The target, a bacterial zinc finger DksA/TraR C4-type domain-containing protein: MIDAQKYKGRLEEELSKLEEELKSVGHINPKNPADWEASAPNMNVDKADKNEMADAIEEYETNTAVLKELEIRYNNVKKALKKIEDGTYGVCEISGEEIEEDRLNANPAARTCKNHIEEEVSLSS

The starting binder, a nanobody (VHH): EVQLLESGGGEVQPGGSLRLSCAASGFTFSRRIMSWYRQAPGKQREWVSTIGTSGSTNYAESVKGRFTISRDNAKNTLYLQMSSLRAEDTAVYYCAKVNGGLSRSGLGLFSWGQGTLVTVKP

Folding the sequences together gives this model.
Amino acid sequence: MIDAQKYKGRLEEELSKLEEELKSVGHINPKNPADWEASAPNMNVDKADKNEMADAIEEYETNTAVLKELEIRYNNVKKALKKIEDGTYGVCEISGEEIEEDRLNANPAARTCKNHIEEEVSLSS
Amino acid sequence: EVQLLESGGGEVQPGGSLRLSCAASGFTFSRRIMSWYRQAPGKQREWVSTIGTSGSTNYAESVKGRFTISRDNAKNTLYLQMSSLRAEDTAVYYCAKVNGGLSRSGLGLFSWGQGTLVTVKP
Repeated sequence: MIDAQKYKGRLEEELSKLEEELKSVGHINPKNPADWEASAPNMNVDKADKNEMADAIEEYETNTAVLKELEIRYNNVKKALKKIEDGTYGVCEISGEEIEEDRLNANPAARTCKNHIEEEVSLSS
Repeated sequence: EVQLLESGGGEVQPGGSLRLSCAASGFTFSRRIMSWYRQAPGKQREWVSTIGTSGSTNYAESVKGRFTISRDNAKNTLYLQMSSLRAEDTAVYYCAKVNGGLSRSGLGLFSWGQGTLVTVKP
């Protein structure tokens, strides 16, 4: 079993960075500089300007992909910190075996051992 | 079928000691991470200690330095040596086996024993 406290500081630092990045993507609308909330994933664009609508759709698709990636990493880091509190840090969610130390060194928020890396994307949050 | 049977609970005075045991069967004990959890009346179940397959250990801050988790792979038995017991250690103590994949197994993260009661008299 890996000493979970060894990774706690790195996870807390990464969480803070991810929170800043999420606020940056959520607060910056390429069309409207404003406090854009995460509660509006479907943006209704005025169809009166077809060029503006096409540009807006492309920008939302790009921002949506970045936001989704950041949210996945954020949730994984939060889960890892919760696992430290709950005594399950370093446990592969697929096999129940220990996650390899070199995998945790490279990614402290890893949810699976090396044998199940491809299954990690299928895990629910 | 996984079976976990805790024993060794009882009443003890503050500052006293107690050793819990958990007899395990139905799985390859030596290849599984094992844990102790506890639940005081009216509270949620909380983590106490975990021991890995190599014998490495982690402890909740509230028990660090007072409790020692150990395992005997030849006897398929998990232990918790408790010392310097306090009133706040009064709880039902559960042996827990970490399961694989929550979504795959449908069993949740842990298999649990029935628990053993530890009472530290004021």

The site consists mainly of the target's N-terminus and the stretch from D86 to E98, where a helix ends and a loop follows. The nanobody meets it with all three CDRs and framework residues Y37 and W47, often through hydrogen bonds to the target's backbone. Residues are numbered sequentially along each chain, not by an antibody scheme.

All structures and binding outcomes here are a model's predictions, and none comes from an experiment. Each variant is compared with the parent sequence, the best design up to that point.

## Variant 1: I33A and S56N

In CDR1, I33 rests against target M1, V91 and E98. In CDR2, S56 touches target M1 and hydrogen-bonds to its backbone. The variant is predicted to bind far worse and is set aside. It cannot be placed reliably on the target. Alanine may leave a gap where isoleucine fits, but either substitution could be responsible.

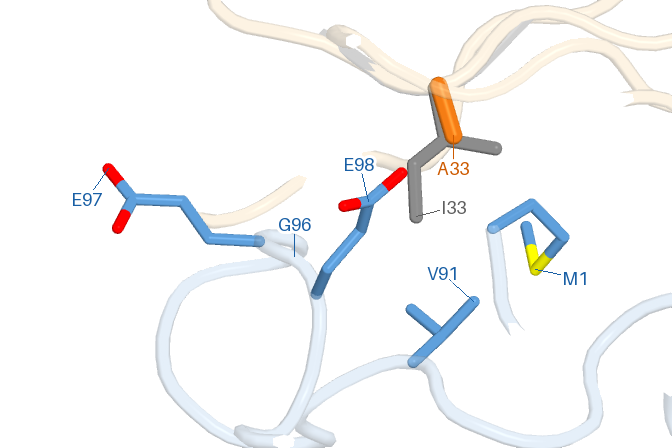
I33A overlaid on the parent's pose, with the old side chain gray, the new one orange, and target residues including M1, V91 and E98 blue. The close-ups each come from a single predicted structure, whose polar contacts are dashed; the discussion ignores those that don't recur across predictions.

## Variant 2: T50R and N58S

These CDR2 residues hydrogen-bond to the target's backbone, T50 at G87 and N58 at I2. Together the substitutions are predicted to be very harmful, and the binding geometry becomes uncertain. Arginine may be too long for threonine's place, and serine too short to reach asparagine's partner.

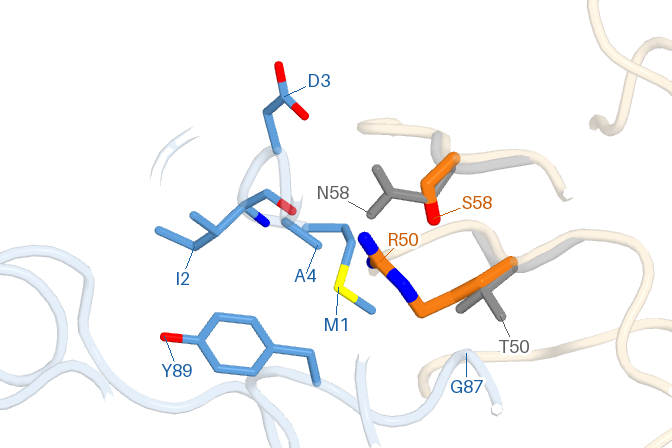
T50R and N58S overlaid on the parent's pose, near target I2, A4 and G87.

## Variant 3: G52N

G52 in CDR2 only grazes target M1 and E98. With asparagine there, the nanobody is predicted to bind much worse, and no dependable complex emerges. Glycine probably allows a close approach or a backbone conformation that asparagine cannot, so even a residue with little contact can matter.

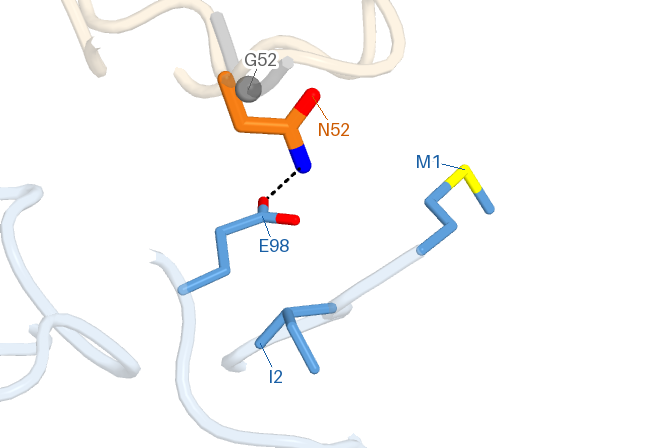
G52N beside target M1, I2 and E98.

## Variant 4: G101Y

In CDR3, G101 makes backbone-to-backbone hydrogen bonds with target E93 and I94. The substitution is predicted to be harmless but no improvement, so the parent sequence stays. Y101 lies against target E93 and keeps that bond but loses the one to I94, while binder R32 gains a bond to the backbone of target G96. Gains and losses may cancel.

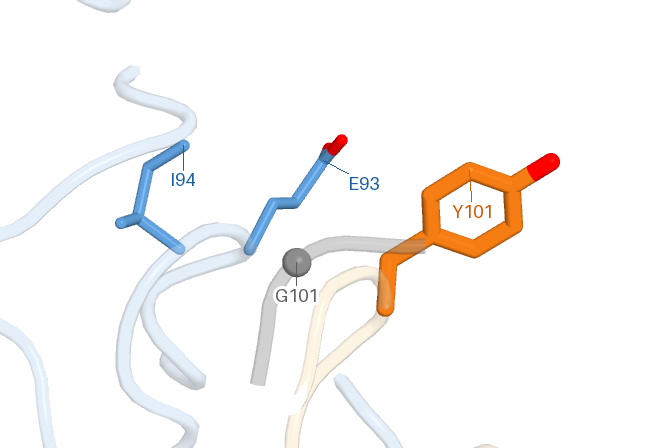
G101Y with target E93 and I94.

## Variant 5: G101L

Leucine now replaces the same glycine, the backbone partner of target E93 and I94. This variant is predicted to bind better and becomes the parent sequence. L101 preserves those bonds and settles against target I94. Binder L102 gains a backbone bond to that same isoleucine, and binder R32 and V98 now touch target G96 and T88, respectively. The likely benefit is added hydrophobic contact with the backbone pairing left intact.

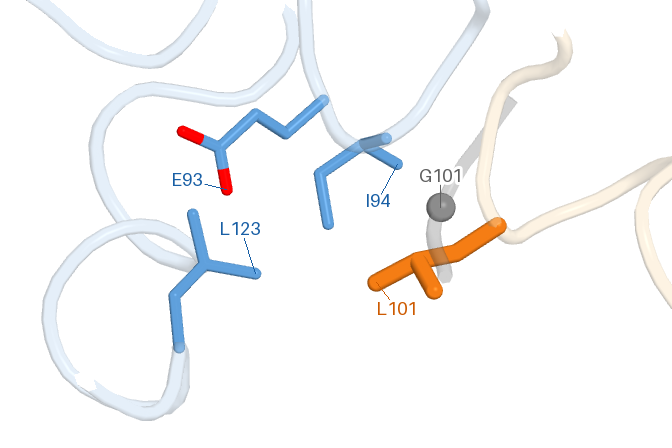
G101L with target E93, I94 and L123.

## Variant 6: T53N and S54D

In CDR2, T53 hydrogen-bonds to target E98 through both backbone and side chain, while S54 brushes target M1 and E98. Predicted binding is far worse, with no trustworthy placement of the nanobody. Aspartate could be repelled by the target's acidic E98, or asparagine could disturb the bonds that threonine makes.

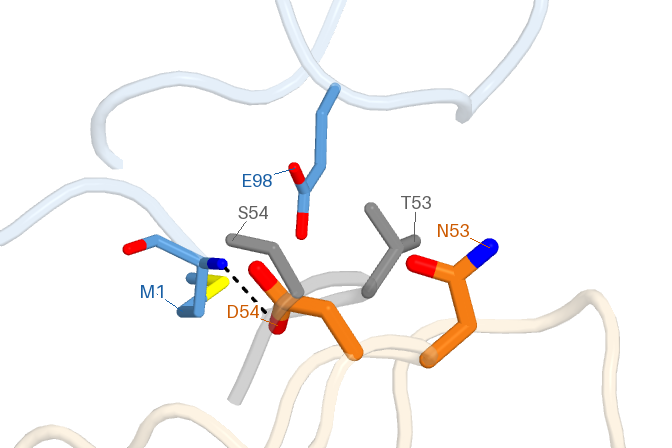
T53N and S54D near target M1 and E98.

## Variant 7: R32K and I33L

In CDR1, R32 bonds to the backbone of target S95 and touches G96, and its neighbor I33 sits against target V91 and E98. Though conservative, the pair is predicted to be very harmful, and the model settles on no clear arrangement. Charge and hydrophobicity are preserved, which suggests that shape matters, perhaps isoleucine's branching close to the backbone.

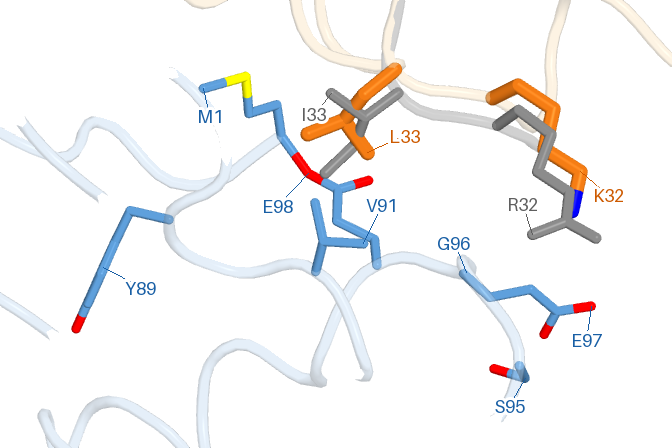
R32K and I33L with target V91, S95, G96 and E98.

## Variant 8: R32L and S103E

Binder R32 contacts target S95 and G96, whereas S103 in CDR3 has no lasting partner. The combination is predicted to be helpful, and both substitutions enter the parent sequence. L32 leans on target E97, and E103 skims target S95 and G96. Binder I33 gains contact with target G90, although S56 stops packing against target M1 and N58 loses its bond to target I2. These mixed changes do not reveal which substitution helps.

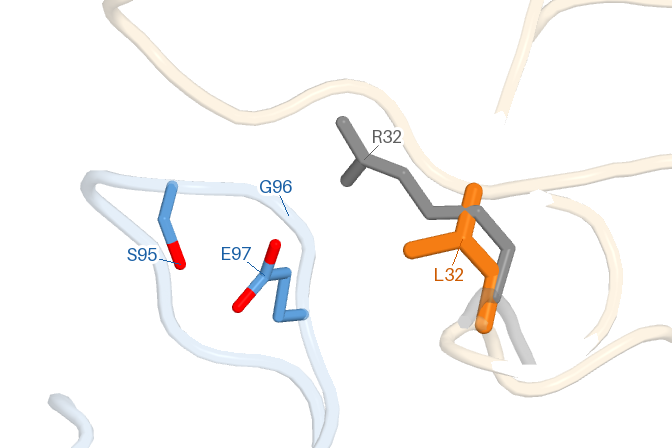
R32L with target S95, G96 and E97.

## Variant 9: R31T and G100N

R31 in CDR1 forms a salt bridge with target E97, and G100 in CDR3 lies lightly along target C92 to G96. The variant is predicted to bind far worse. T31 hardly reaches target E97, while N100 presses on target S95. Binder R104 and N58 gain bonds to target E93 and I2, but binder I33, T53 and V98 lose packing against target G90, E98 and T88, respectively. The missing salt bridge, crowding at position 100, or both may be to blame.

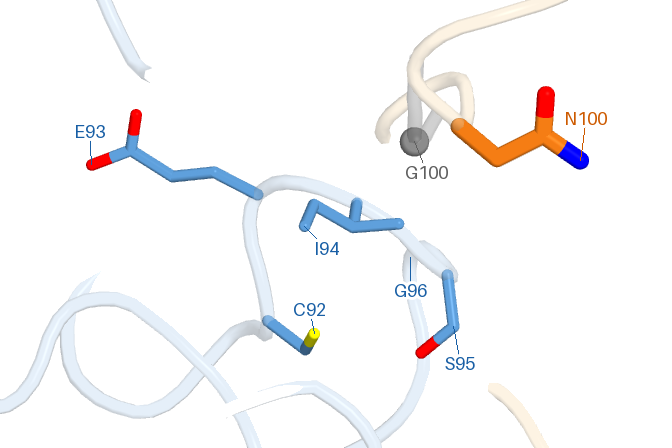
G100N alongside target C92 to G96.

## Variant 10: S54F and E103T

In the parent sequence, S54 has no persistent contact, and E103 only just meets target S95 and G96. Changing both is predicted to be very harmful and leaves the complex poorly defined. The old contacts do not explain this, though phenylalanine may be too bulky so near the target's N-terminus.

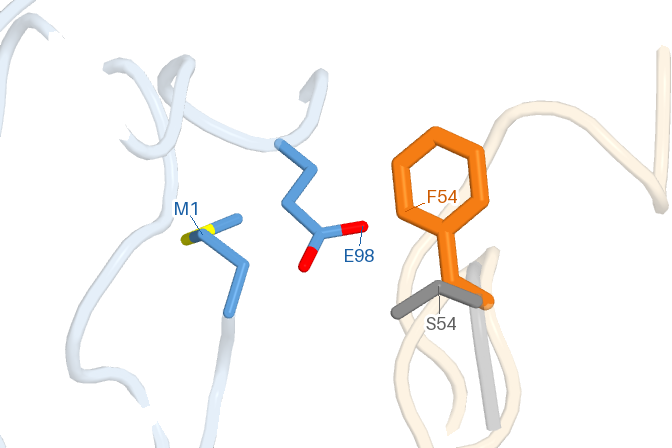
S54F near target M1 and E98.

## Variant 11: S56I and E103A

Binder S56 now rests on target I2, with E103 at the edge of target S95 and G96. The variant is predicted to bind about as well as the parent sequence and is not kept. I56 spreads across target M1, I2 and D3, A103 has no stable partner, and I33 loses target G90. Glutamate appears dispensable at position 103, unless I56 compensates for its removal.

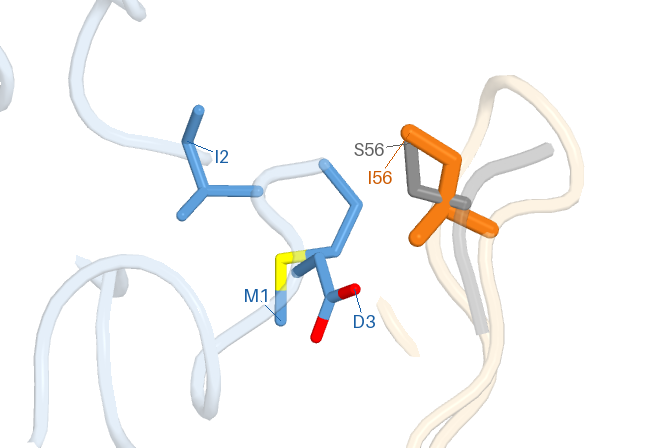
S56I with target M1, I2 and D3.

## Variant 12: L101R

Binder L101 pairs with the backbone of target E93 and I94 and lies against the latter. Arginine is predicted to be harmless, without a gain, so leucine stays. R101 keeps these contacts and adds a hydrogen bond to target S122. Its long aliphatic stem probably stands in for leucine.

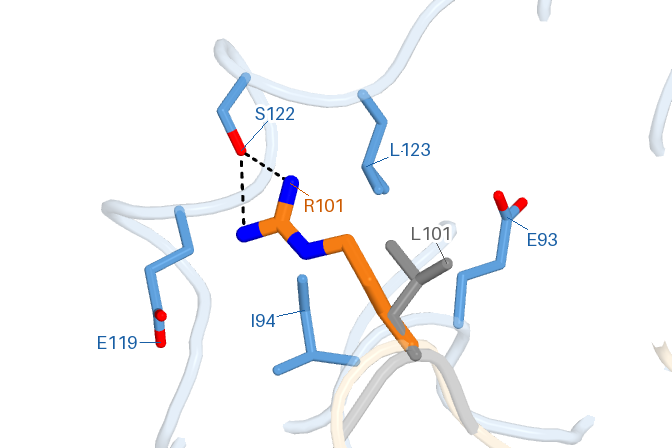
L101R with target E93, I94 and S122.

## Variant 13: V98M and L101Y

In CDR3, V98 touches target T88 and V91, and L101 engages target E93 and I94. This variant is predicted to bind worse. Both new residues retain those contacts, and binder N58 regains its bond to target I2. However, binder I33, T53 and S56 lose packing against target G90, E98 and I2, respectively. The larger side chains may shift the nanobody, though their effects cannot be separated.

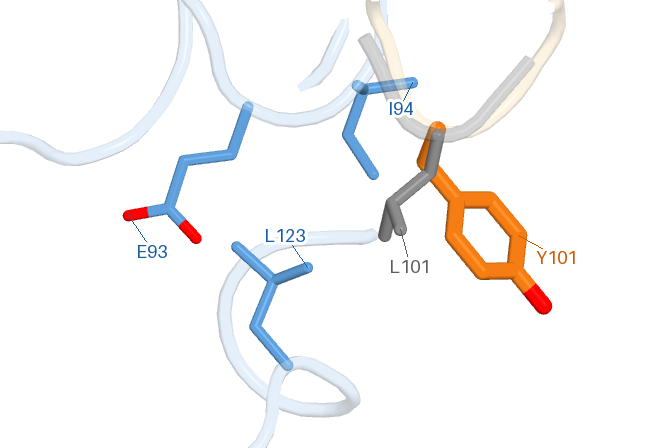
L101Y with target E93, I94 and L123.

## Variant 14: G100Y and L102Y

Binder G100 skirts target C92 to G96, while L102 packs against target I94 and bonds to its backbone. The two tyrosines are predicted to be very harmful, and no reliable binding mode remains. As in variant 9, a side chain at position 100 may crowd the target loop, but neither variant tests that alone.

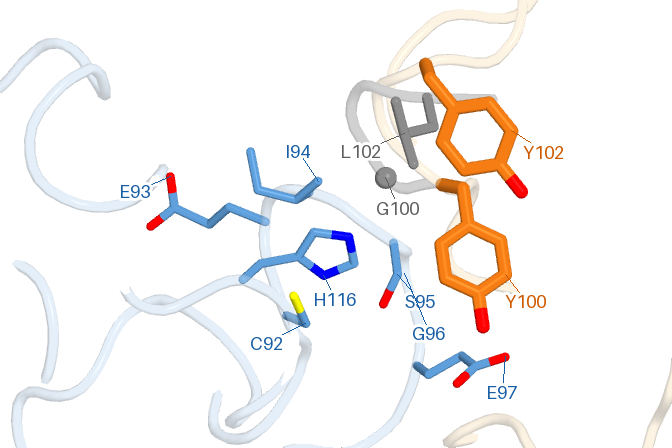
G100Y and L102Y overlaid on the parent's pose, with target C92 to E97 and H116.

## Variant 15: L32R and L109R

L32 in CDR1 touches target E97, and L109 in CDR3 has no consistent contact in the parent sequence. With arginine at both positions, the nanobody is predicted to bind better, and the pair is kept. R32 lies across target G96 and E97 and bonds to the G96 backbone. R109 forms a salt bridge with target D86 and a hydrogen bond to T88, and binder S56 again touches target M1. Positive charge plausibly suits these acidic patches, although neither arginine can take sole credit.

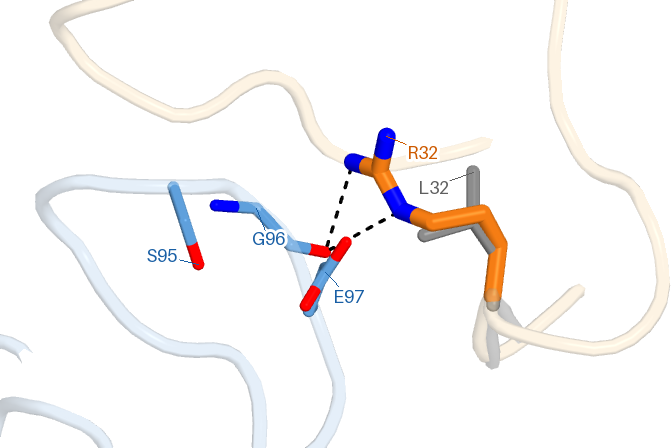
L32R with target S95, G96 and E97.

## What the target wants

Variant 15 is the best overall and is predicted to bind far better than the start. With position 32 back to arginine, its net substitutions are G101L, S103E and L109R.

Its sequence: EVQLLESGGGEVQPGGSLRLSCAASGFTFSRRIMSWYRQAPGKQREWVSTIGTSGSTNYAESVKGRFTISRDNAKNTLYLQMSSLRAEDTAVYYCAKVNGLLERSGLGRFSWGQGTLVTVKP

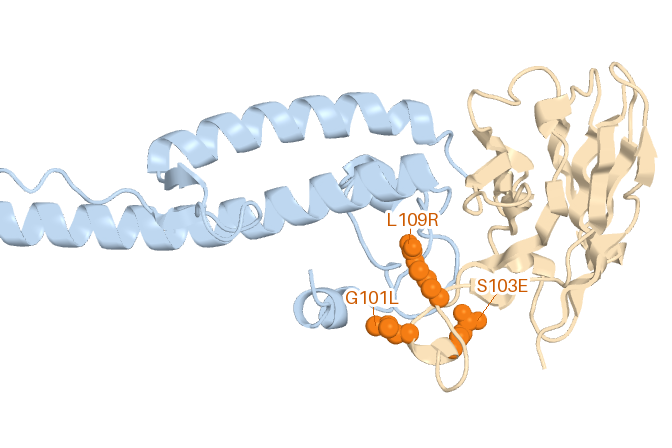
The final complex, with the target pale blue, the binder pale orange and the side chains that differ from the start as orange spheres.

The predictions favor a binder that follows the target's exposed backbone. Binder Y37 and T50 bond to it at D86 and G87, with W47 packed alongside. Binder S54, S56 and N58 hold the N-terminus, while L101 and L102 pair with the loop at target E93 and I94.

Hydrophobic packing supports these bonds, with binder I33 against target M1, G90 and V91, and binder V98 and F110 against target T88. At binder position 101, the predictions favor leucine or the aliphatic stem of arginine against target I94, while tyrosine shows no advantage.

The acidic residues appear to suit basic or polar partners: binder R31 and R32 near target E97, R109 at target D86, and T53 at target E98. Binder positions 56 and 103 allow some variation.

The predictions argue against replacing binder G52. Less certainly, because the evidence comes from paired substitutions, they also disfavor replacing G100, reshaping I33, enlarging T50, and putting an acidic or bulky side chain at position 54.